Biochemist: The target is a tail assembly chaperone, with this sequence: MGSTMAAPKKPQDHKPKSPKAEKIKISIGEGDDAREVEGFRITVNEITVEVEKDALNDWEFLEDVADLQNGDGAKSVSMSRRLFGDQYNTVKENFRDEKTGRVSSADFQEFVQAVLEAVPNS

The starting minibinder is: GKTLPEILAEESETFLRNAFKRGETASFVSFFAAAIVFYLKTQDGNYSAEIKEIRKLAREAVRAIRKAQ

A model of the two together, with the target as the first chain:
């Protein structure tokens, strides 16, 4: 369905400069296969993502870490895809320069870092 | 004996101690540390000490890298 709430007014007096995070349940799957998993709703610079708690609880994340330590910096992209899952392409588009069509690597990496840092302690 | 998060934390600390002389950038060091901290925060168990050390080592590495530039 579209919205779960009426068209709310944004609080215009308070512009968060720090990331915000809240614990949520995330629905995965459809129909009878739907299930809920733990995650976080994180907002950085007015961009909101939902990140599963277990997004990096993955043997392939450990492989990415090893590859990064051995100089394969491209594995930071693999980590970002793992972190955002199906949201990855939508999130990335926030950082596309309208004139050049290029995605700012610096701005996207800074955003991903801020998301990673926003997670509260378990 | 060691858990996988403990092993990862130790390897990450070693990497961070050597990041400056390996020629890593400040932005990469910060990103790497953030990813490890996220992983550790989301594991069962208490890895607060490891998180604190990783953050400390990342700050030290970033400072050294920026001072050399």
């Amino acid at each position: 369905m579209g919205s779960t709430m009426a068209a709310p007014k944004k609080p215009q007096d308070h512009k968060p400069k720090s990331p915000k995070a809240e614990k949520i349940k995330i629905s995965i799957g459809e129909g009878d296969d739907a299930r809920e998993v733990e995650g976080f709703r994180i907002t950085v610079n007015e961009i909101t993502v939902e990140v599963e708690k277990d997004a990096l609880n993955d043997w392939e994340f450990l492989e990415d870490v090893a590859d990064l330590q051995n100089g394969d910096g491209a594995k930071s992209v693999s980590m970002s895809r793992r972190l955002f899952g199906d949201q990855y392409n939508t999130v990335k588009e926030n950082f596309r320069d309208e004139k050049t069509g290029r995605v700012s690597s610096a701005d996207f990496q800074e955003f991903v870092q801020a998301v990673l840092e926003a997670v509260p302690n378990s | 004996g060691k858990t996988l998060p403990e092993i990862l934390a130790e390897e990450s600390e070693t990497f961070l101690r050597n990041a400056f002389k390996r020629g890593e950038t400040a932005s990469f060091v910060s990103f790497f540390a953030a990813a490890i901290v996220f992983y550790l925060k989301t594991q069962d168990g208490n890895y607060s000490a490891e998180i604190k050390e990783i953050r400390k080592l990342a700050r030290e590495a970033v400072r050294a890298i920026r001072k050399a530039q």

Structural biologist: All the structures and mutation effects here are computed, not measured in experiments.

Biochemist: Take the binder mutations F to L at position 31, F to M at position 38 and Q to H at position 43. Would this mutant be preferred over our template, the starting design?

Structural biologist: No, the template is predicted to bind better. In the binder's second helix, L31 loses target S76 and L116 while reaching Q113, and M38 loses target V51. Loop residue H43 adds a hydrogen bond to target N57. Removing the aromatic rings may cost more than that bond returns, but the effects cannot be separated.

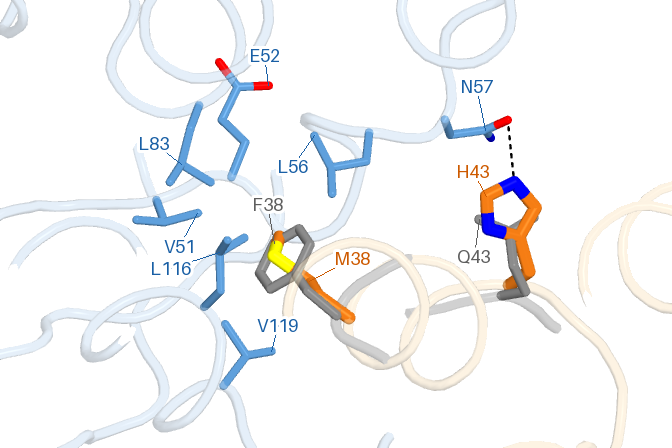
F to M at position 38 and Q to H at position 43, old side chains gray and new ones orange, with target residues including V51, L56 and N57 in blue. Each close-up shows one of several predicted models, with close polar atoms joined by dashes; a bond that most other predictions lack is treated as absent in the text.

Biochemist: Does A to S at position 34 sacrifice binding strength?

Structural biologist: Yes, predicted strength falls. In the second helix, A34 rests against target L116 and E117. Serine keeps those contacts and hydrogen bonds to target Q113 and E117. Those bonds may not repay the cost of taking a hydroxyl out of water.

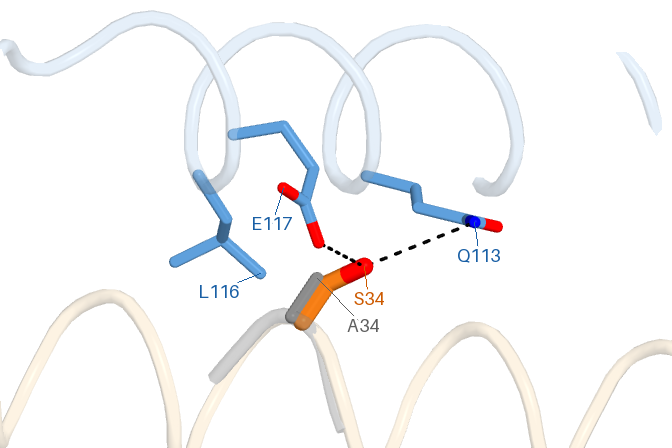
A to S at position 34, beside target Q113, L116 and E117.

Biochemist: Better, worse or a tie for L to D at position 8, F to M at position 32 and Q to N at position 43?

Structural biologist: Far worse, by prediction. In the first helix, L8 touches target L62 and V65, whereas aspartate keeps only L62. M32 trades target Q69 for L68, N43 hydrogen bonds to target N57, and binder I36 loses target V65. A charge against that greasy surface is a plausible culprit, though it is not isolated.

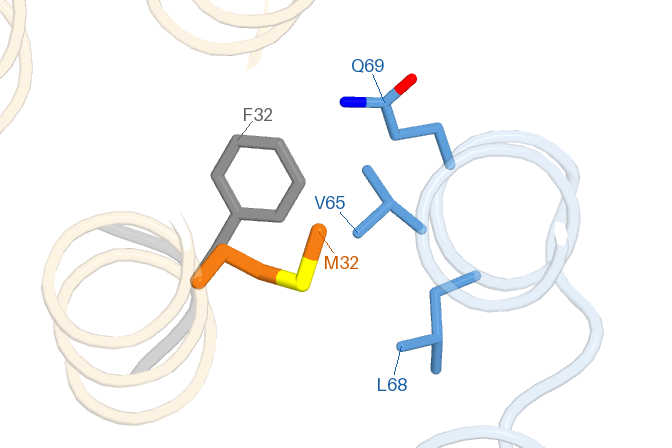
F to M at position 32, with target V65, L68 and Q69.

Biochemist: With F to D at position 15, Y to I at position 39 and K to S at position 41, does the mutant bind more tightly than the template?

Structural biologist: No, it is predicted to bind far less tightly. In the template, F15 lies against target Q69, Y39 meets target F61 and L62, and K41 hydrogen bonds to the backbone of target V119. The mutant cannot be placed reliably, so I cannot say which contacts fail.

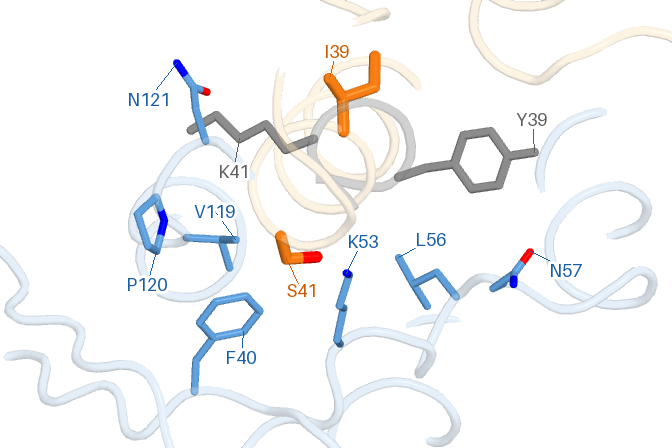
K to S at position 41 and Y to I at position 39, overlaid on the template's pose near target L56, V119 and N121.

Biochemist: Would F to D at position 32, A to S at position 34 and I to M at position 36 be preferred over the template?

Structural biologist: No, the template is expected to bind far better. Its F32 and I36 both lean on target V65 from the second helix. Aspartate seems ill suited to that nonpolar neighbor, but this triple mutant has no trustworthy modelled arrangement to check the idea against.

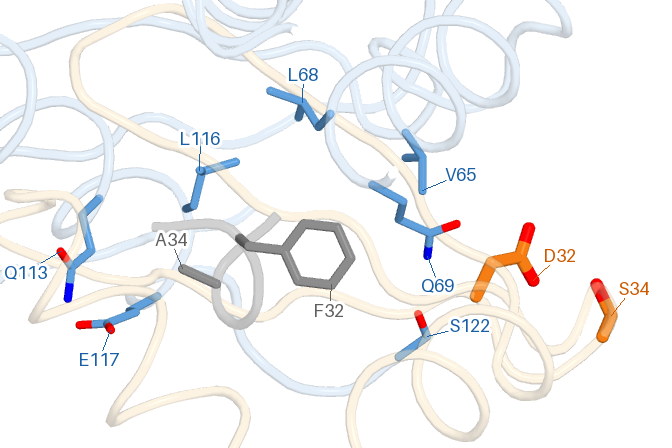
F to D at position 32 and A to S at position 34, superimposed on the template's pose near target V65, Q69 and E117.

Biochemist: Do F to M at position 28, F to Y at position 32 and F to V at position 38 sacrifice strength?

Structural biologist: Yes, a great deal of predicted strength. M28 keeps target L68 and adds G73, while Y32 gains a hydrogen bond to target Q69. The smaller V38 picks up target F61 but no longer reaches V51 or L83, and binder L8 and Y39 also shed contacts. An underfilled pocket at position 38 may contribute, though the other mutations could too.

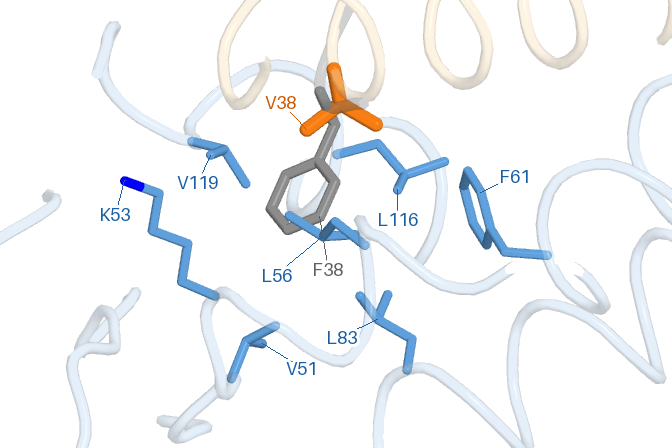
F to V at position 38, among target V51, L56, F61, L83, L116 and V119.

Biochemist: How would you tag K to R at position 52: better, worse or tie?

Structural biologist: A predicted tie, so the template stays. This position is in the third helix, and neither positively charged side chain makes lasting contact with the target.

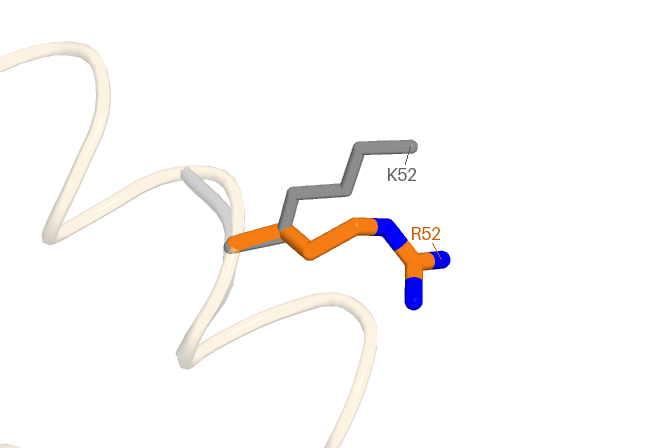
K to R at position 52, with no target residue near enough to draw.

Biochemist: Does the mutant with F to T at position 28 bind more tightly than the template?

Structural biologist: Yes, far more tightly in the prediction, and it becomes the template. F28, in the second helix, sits against target L68, which threonine only grazes. Its neighbors gain, however: S27 hydrogen bonds to target Q109, F31 reaches target M79, and F32 reaches target L68. I infer that the smaller residue lets the helix settle more snugly.

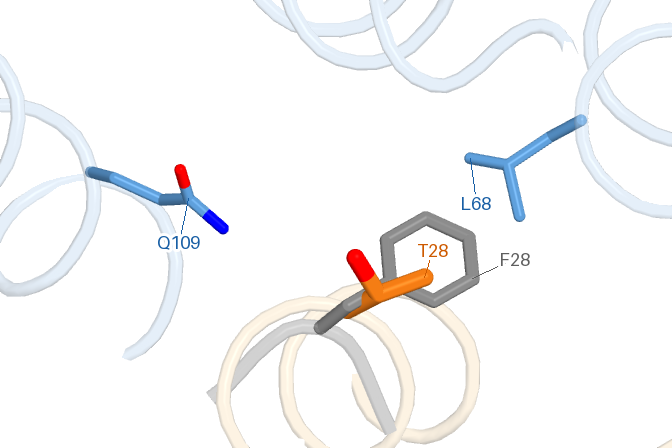
F to T at position 28, with target L68 and Q109.

Biochemist: Would adding L to I at position 4, R to F at position 22 and F to Y at position 31 be preferable to this new template?

Structural biologist: No, the template's computed binding is far better. In the first helix, I4 only brushes target L62, where leucine makes solid contact, and F22 forfeits arginine's hydrogen bond to the backbone of target Q69. Y31 keeps the ring's contacts and adds hydrogen bonds to target S76 and S80. The first-helix losses, a buried hydroxyl, or both could be responsible.

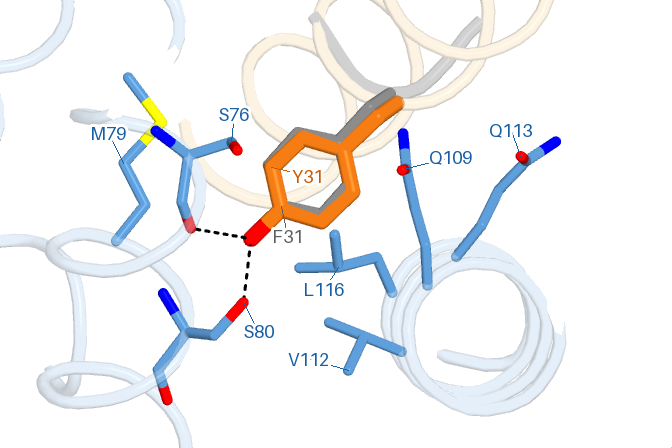
F to Y at position 31, among target S76, M79, S80, V112 and L116.

Biochemist: Does I to M at position 36, by itself, sacrifice strength?

Structural biologist: Yes, predicted strength drops sharply. Both side chains touch target V65, although binder L4 loses target L62. The contacts do not really explain so large an effect; perhaps rigid, branched isoleucine braces the binder better than flexible methionine.

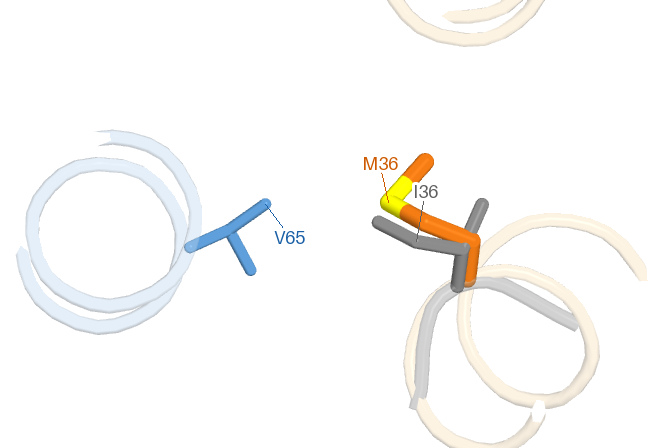
I to M at position 36, next to target V65.

Biochemist: Better, worse or tie for K to R at position 56?

Structural biologist: A tie in the calculation, and lysine stays. This third-helix swap conserves the charge, and neither residue engages the target consistently.

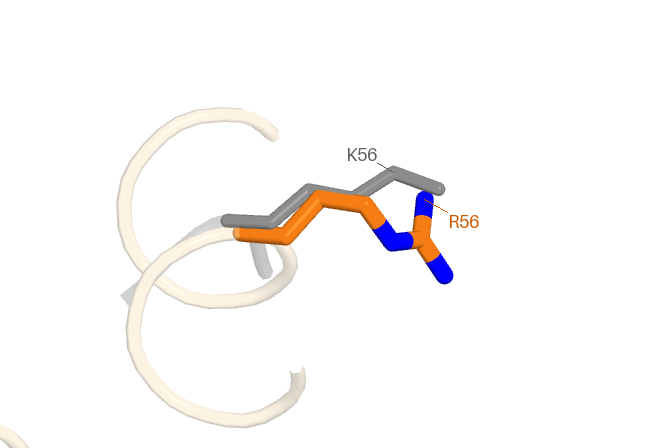
K to R at position 56, with no target residue within drawing range.

Biochemist: Does L to M at position 4 make binding tighter?

Structural biologist: No, it is modelled as about equally tight. Methionine keeps leucine's contact with target L62 and extends to W59, but the extra hydrophobic reach brings no clear benefit. The template retains leucine.

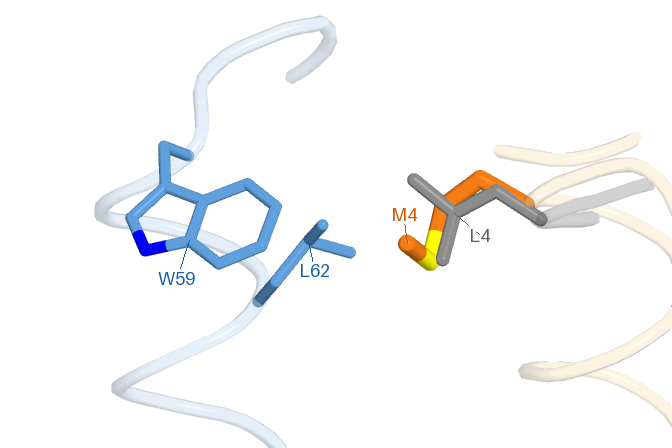
L to M at position 4, beside target W59 and L62.

Biochemist: Would F to Y at position 38 be preferred over the template?

Structural biologist: No, the template is predicted to bind better. Either ring nestles among target V51, L56, L83, L116 and V119, and tyrosine adds a hydrogen bond to the backbone of target E52. In such an oily pocket, burying the hydroxyl probably costs more than the bond earns.

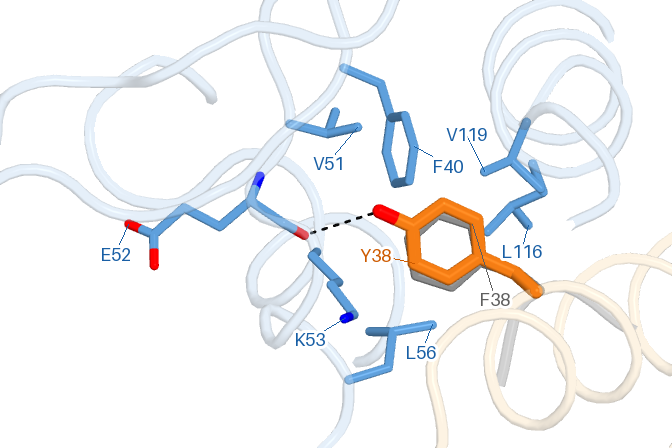
F to Y at position 38, with target V51, E52, L56, L116 and V119.

Biochemist: Does F to H at position 31 give up binding strength?

Structural biologist: Yes, the expected binding is weaker. Histidine hydrogen bonds to target S80 and the backbone of S76, but loses phenylalanine's contacts with target M79, Q109 and L116. This site appears to value broad nonpolar coverage over polar bonds.

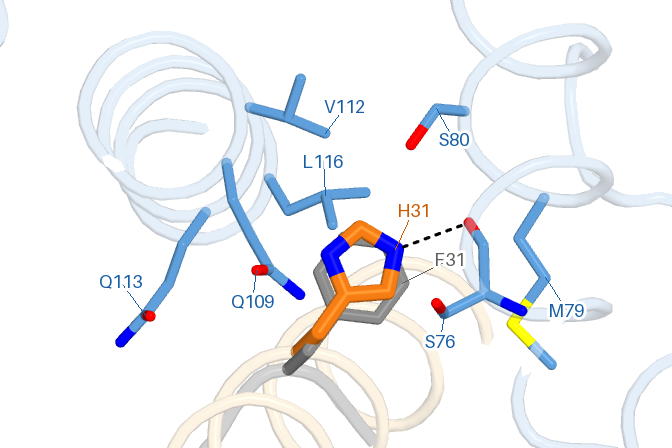
F to H at position 31, among target S76, M79, S80, Q109 and L116.

Biochemist: Which tag fits A to S at position 34, K to R at position 41 and I to V at position 51: better, worse or tie?

Structural biologist: Better, by prediction, and all three enter the template. S34 hydrogen bonds to target E117. In the same helix, R41 keeps lysine's bond to the backbone of target V119 and adds bonds to target N121 and the E117 backbone. Third-helix position 51 has no stable target contact before or after, while binder R55 gains a salt bridge to target E117. Since serine alone is unfavorable in the starting design, arginine's many hydrogen-bond donors are an attractive explanation, but no mutant isolates that mutation.

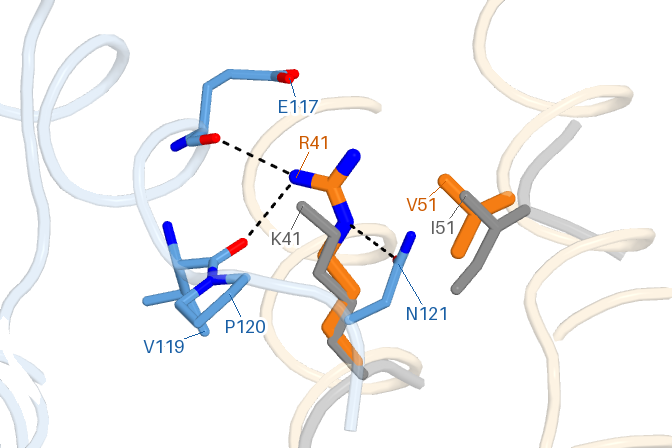
K to R at position 41 and I to V at position 51, with target E117, V119, P120 and N121.

Biochemist: With L to Q at position 4, F to W at position 32 and Q to R at position 43, is binding tighter than the updated template's?

Structural biologist: No, it is computed to be much weaker. Q4 still meets target L62, W32 retains target V65, L68 and Q69, and R43 gains a salt bridge to target D54 plus hydrogen bonds to N57 and the K53 backbone. Yet binder T28 loses target L68, and binder Y39 loses target L62. The bulkier ring or the polar glutamine may disturb the hydrophobic fit.

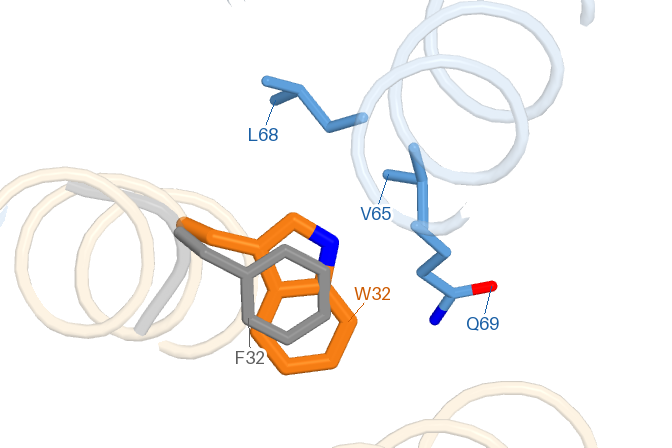
F to W at position 32, against target V65, L68 and Q69.

Biochemist: Would T to I at position 42 be preferred?

Structural biologist: No, predicted binding favors the template. At the end of the second helix, threonine touches target K53. Isoleucine keeps that and adds target N57, while the backbone of binder Q43 bonds to target S122. These gains leave the decline unexplained.

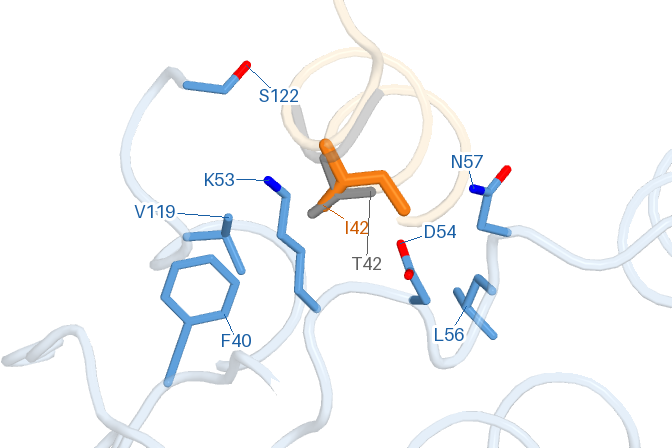
T to I at position 42, near target K53, N57 and S122.

Biochemist: Does F to L at position 15 sacrifice strength?

Structural biologist: Yes, the predicted loss is large. In the first helix, leucine keeps phenylalanine's contact with target Q69 and adds V65. Other contacts appear elsewhere, but binder Y39 loses target L62. The aromatic ring may help hold the interface in shape, although the contacts alone do not establish that.

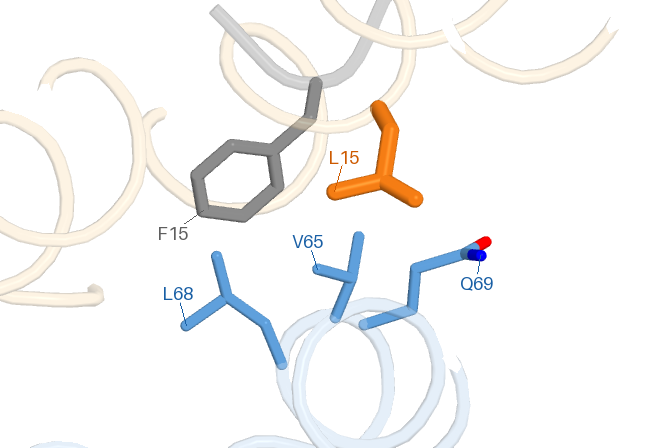
F to L at position 15, with target V65, L68 and Q69.

Biochemist: Which design comes out best overall?

Structural biologist: The one carrying F to T at position 28, A to S at position 34, K to R at position 41 and I to V at position 51. It is predicted to bind far better than the start, with a confidently modelled interface. Its sequence is: GKTLPEILAEESETFLRNAFKRGETASTVSFFASAIVFYLRTQDGNYSAEVKEIRKLAREAVRAIRKAQ

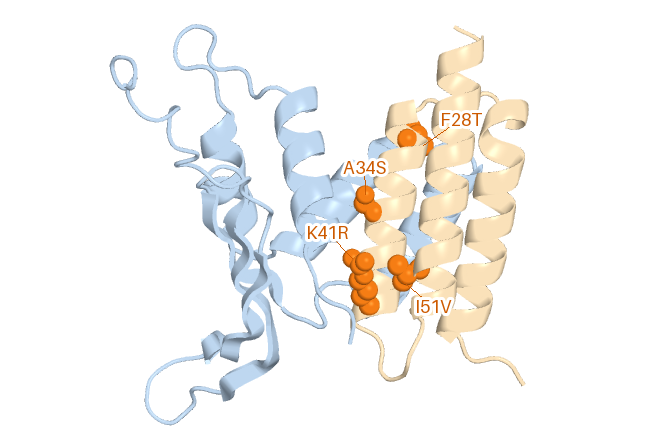
The whole final complex, with the target pale blue, the binder pale orange and side chains that differ from the start as orange spheres.

Biochemist: So what does this target want from a binder?

Structural biologist: The predictions favor a second helix with a hydrophobic face. Phenylalanine suits position 31, against target M79, V112 and L116, and position 38, in the pocket around target V51, L56 and L83. Binder F32, I36 and Y39 cover the target helix running through F61, V65 and Q69, supported by L8, F15 and R22 from the first helix. Of those, only I36 and F15 are backed by single mutations.

They also favor small threonine at position 28 and, as a set with V51, the polar S34 and R41 near target E117, where binder R55 forms its salt bridge. Methionine is tolerated at position 4, as is arginine at 52 or 56.

They argue against polar rings at 31 and 38, methionine at 36, leucine at 15, isoleucine at 42 and, less certainly, aspartate on the hydrophobic face. Extra hydrogen bonds often accompany weaker predicted binding here, so avoid trading a close nonpolar fit to obtain them.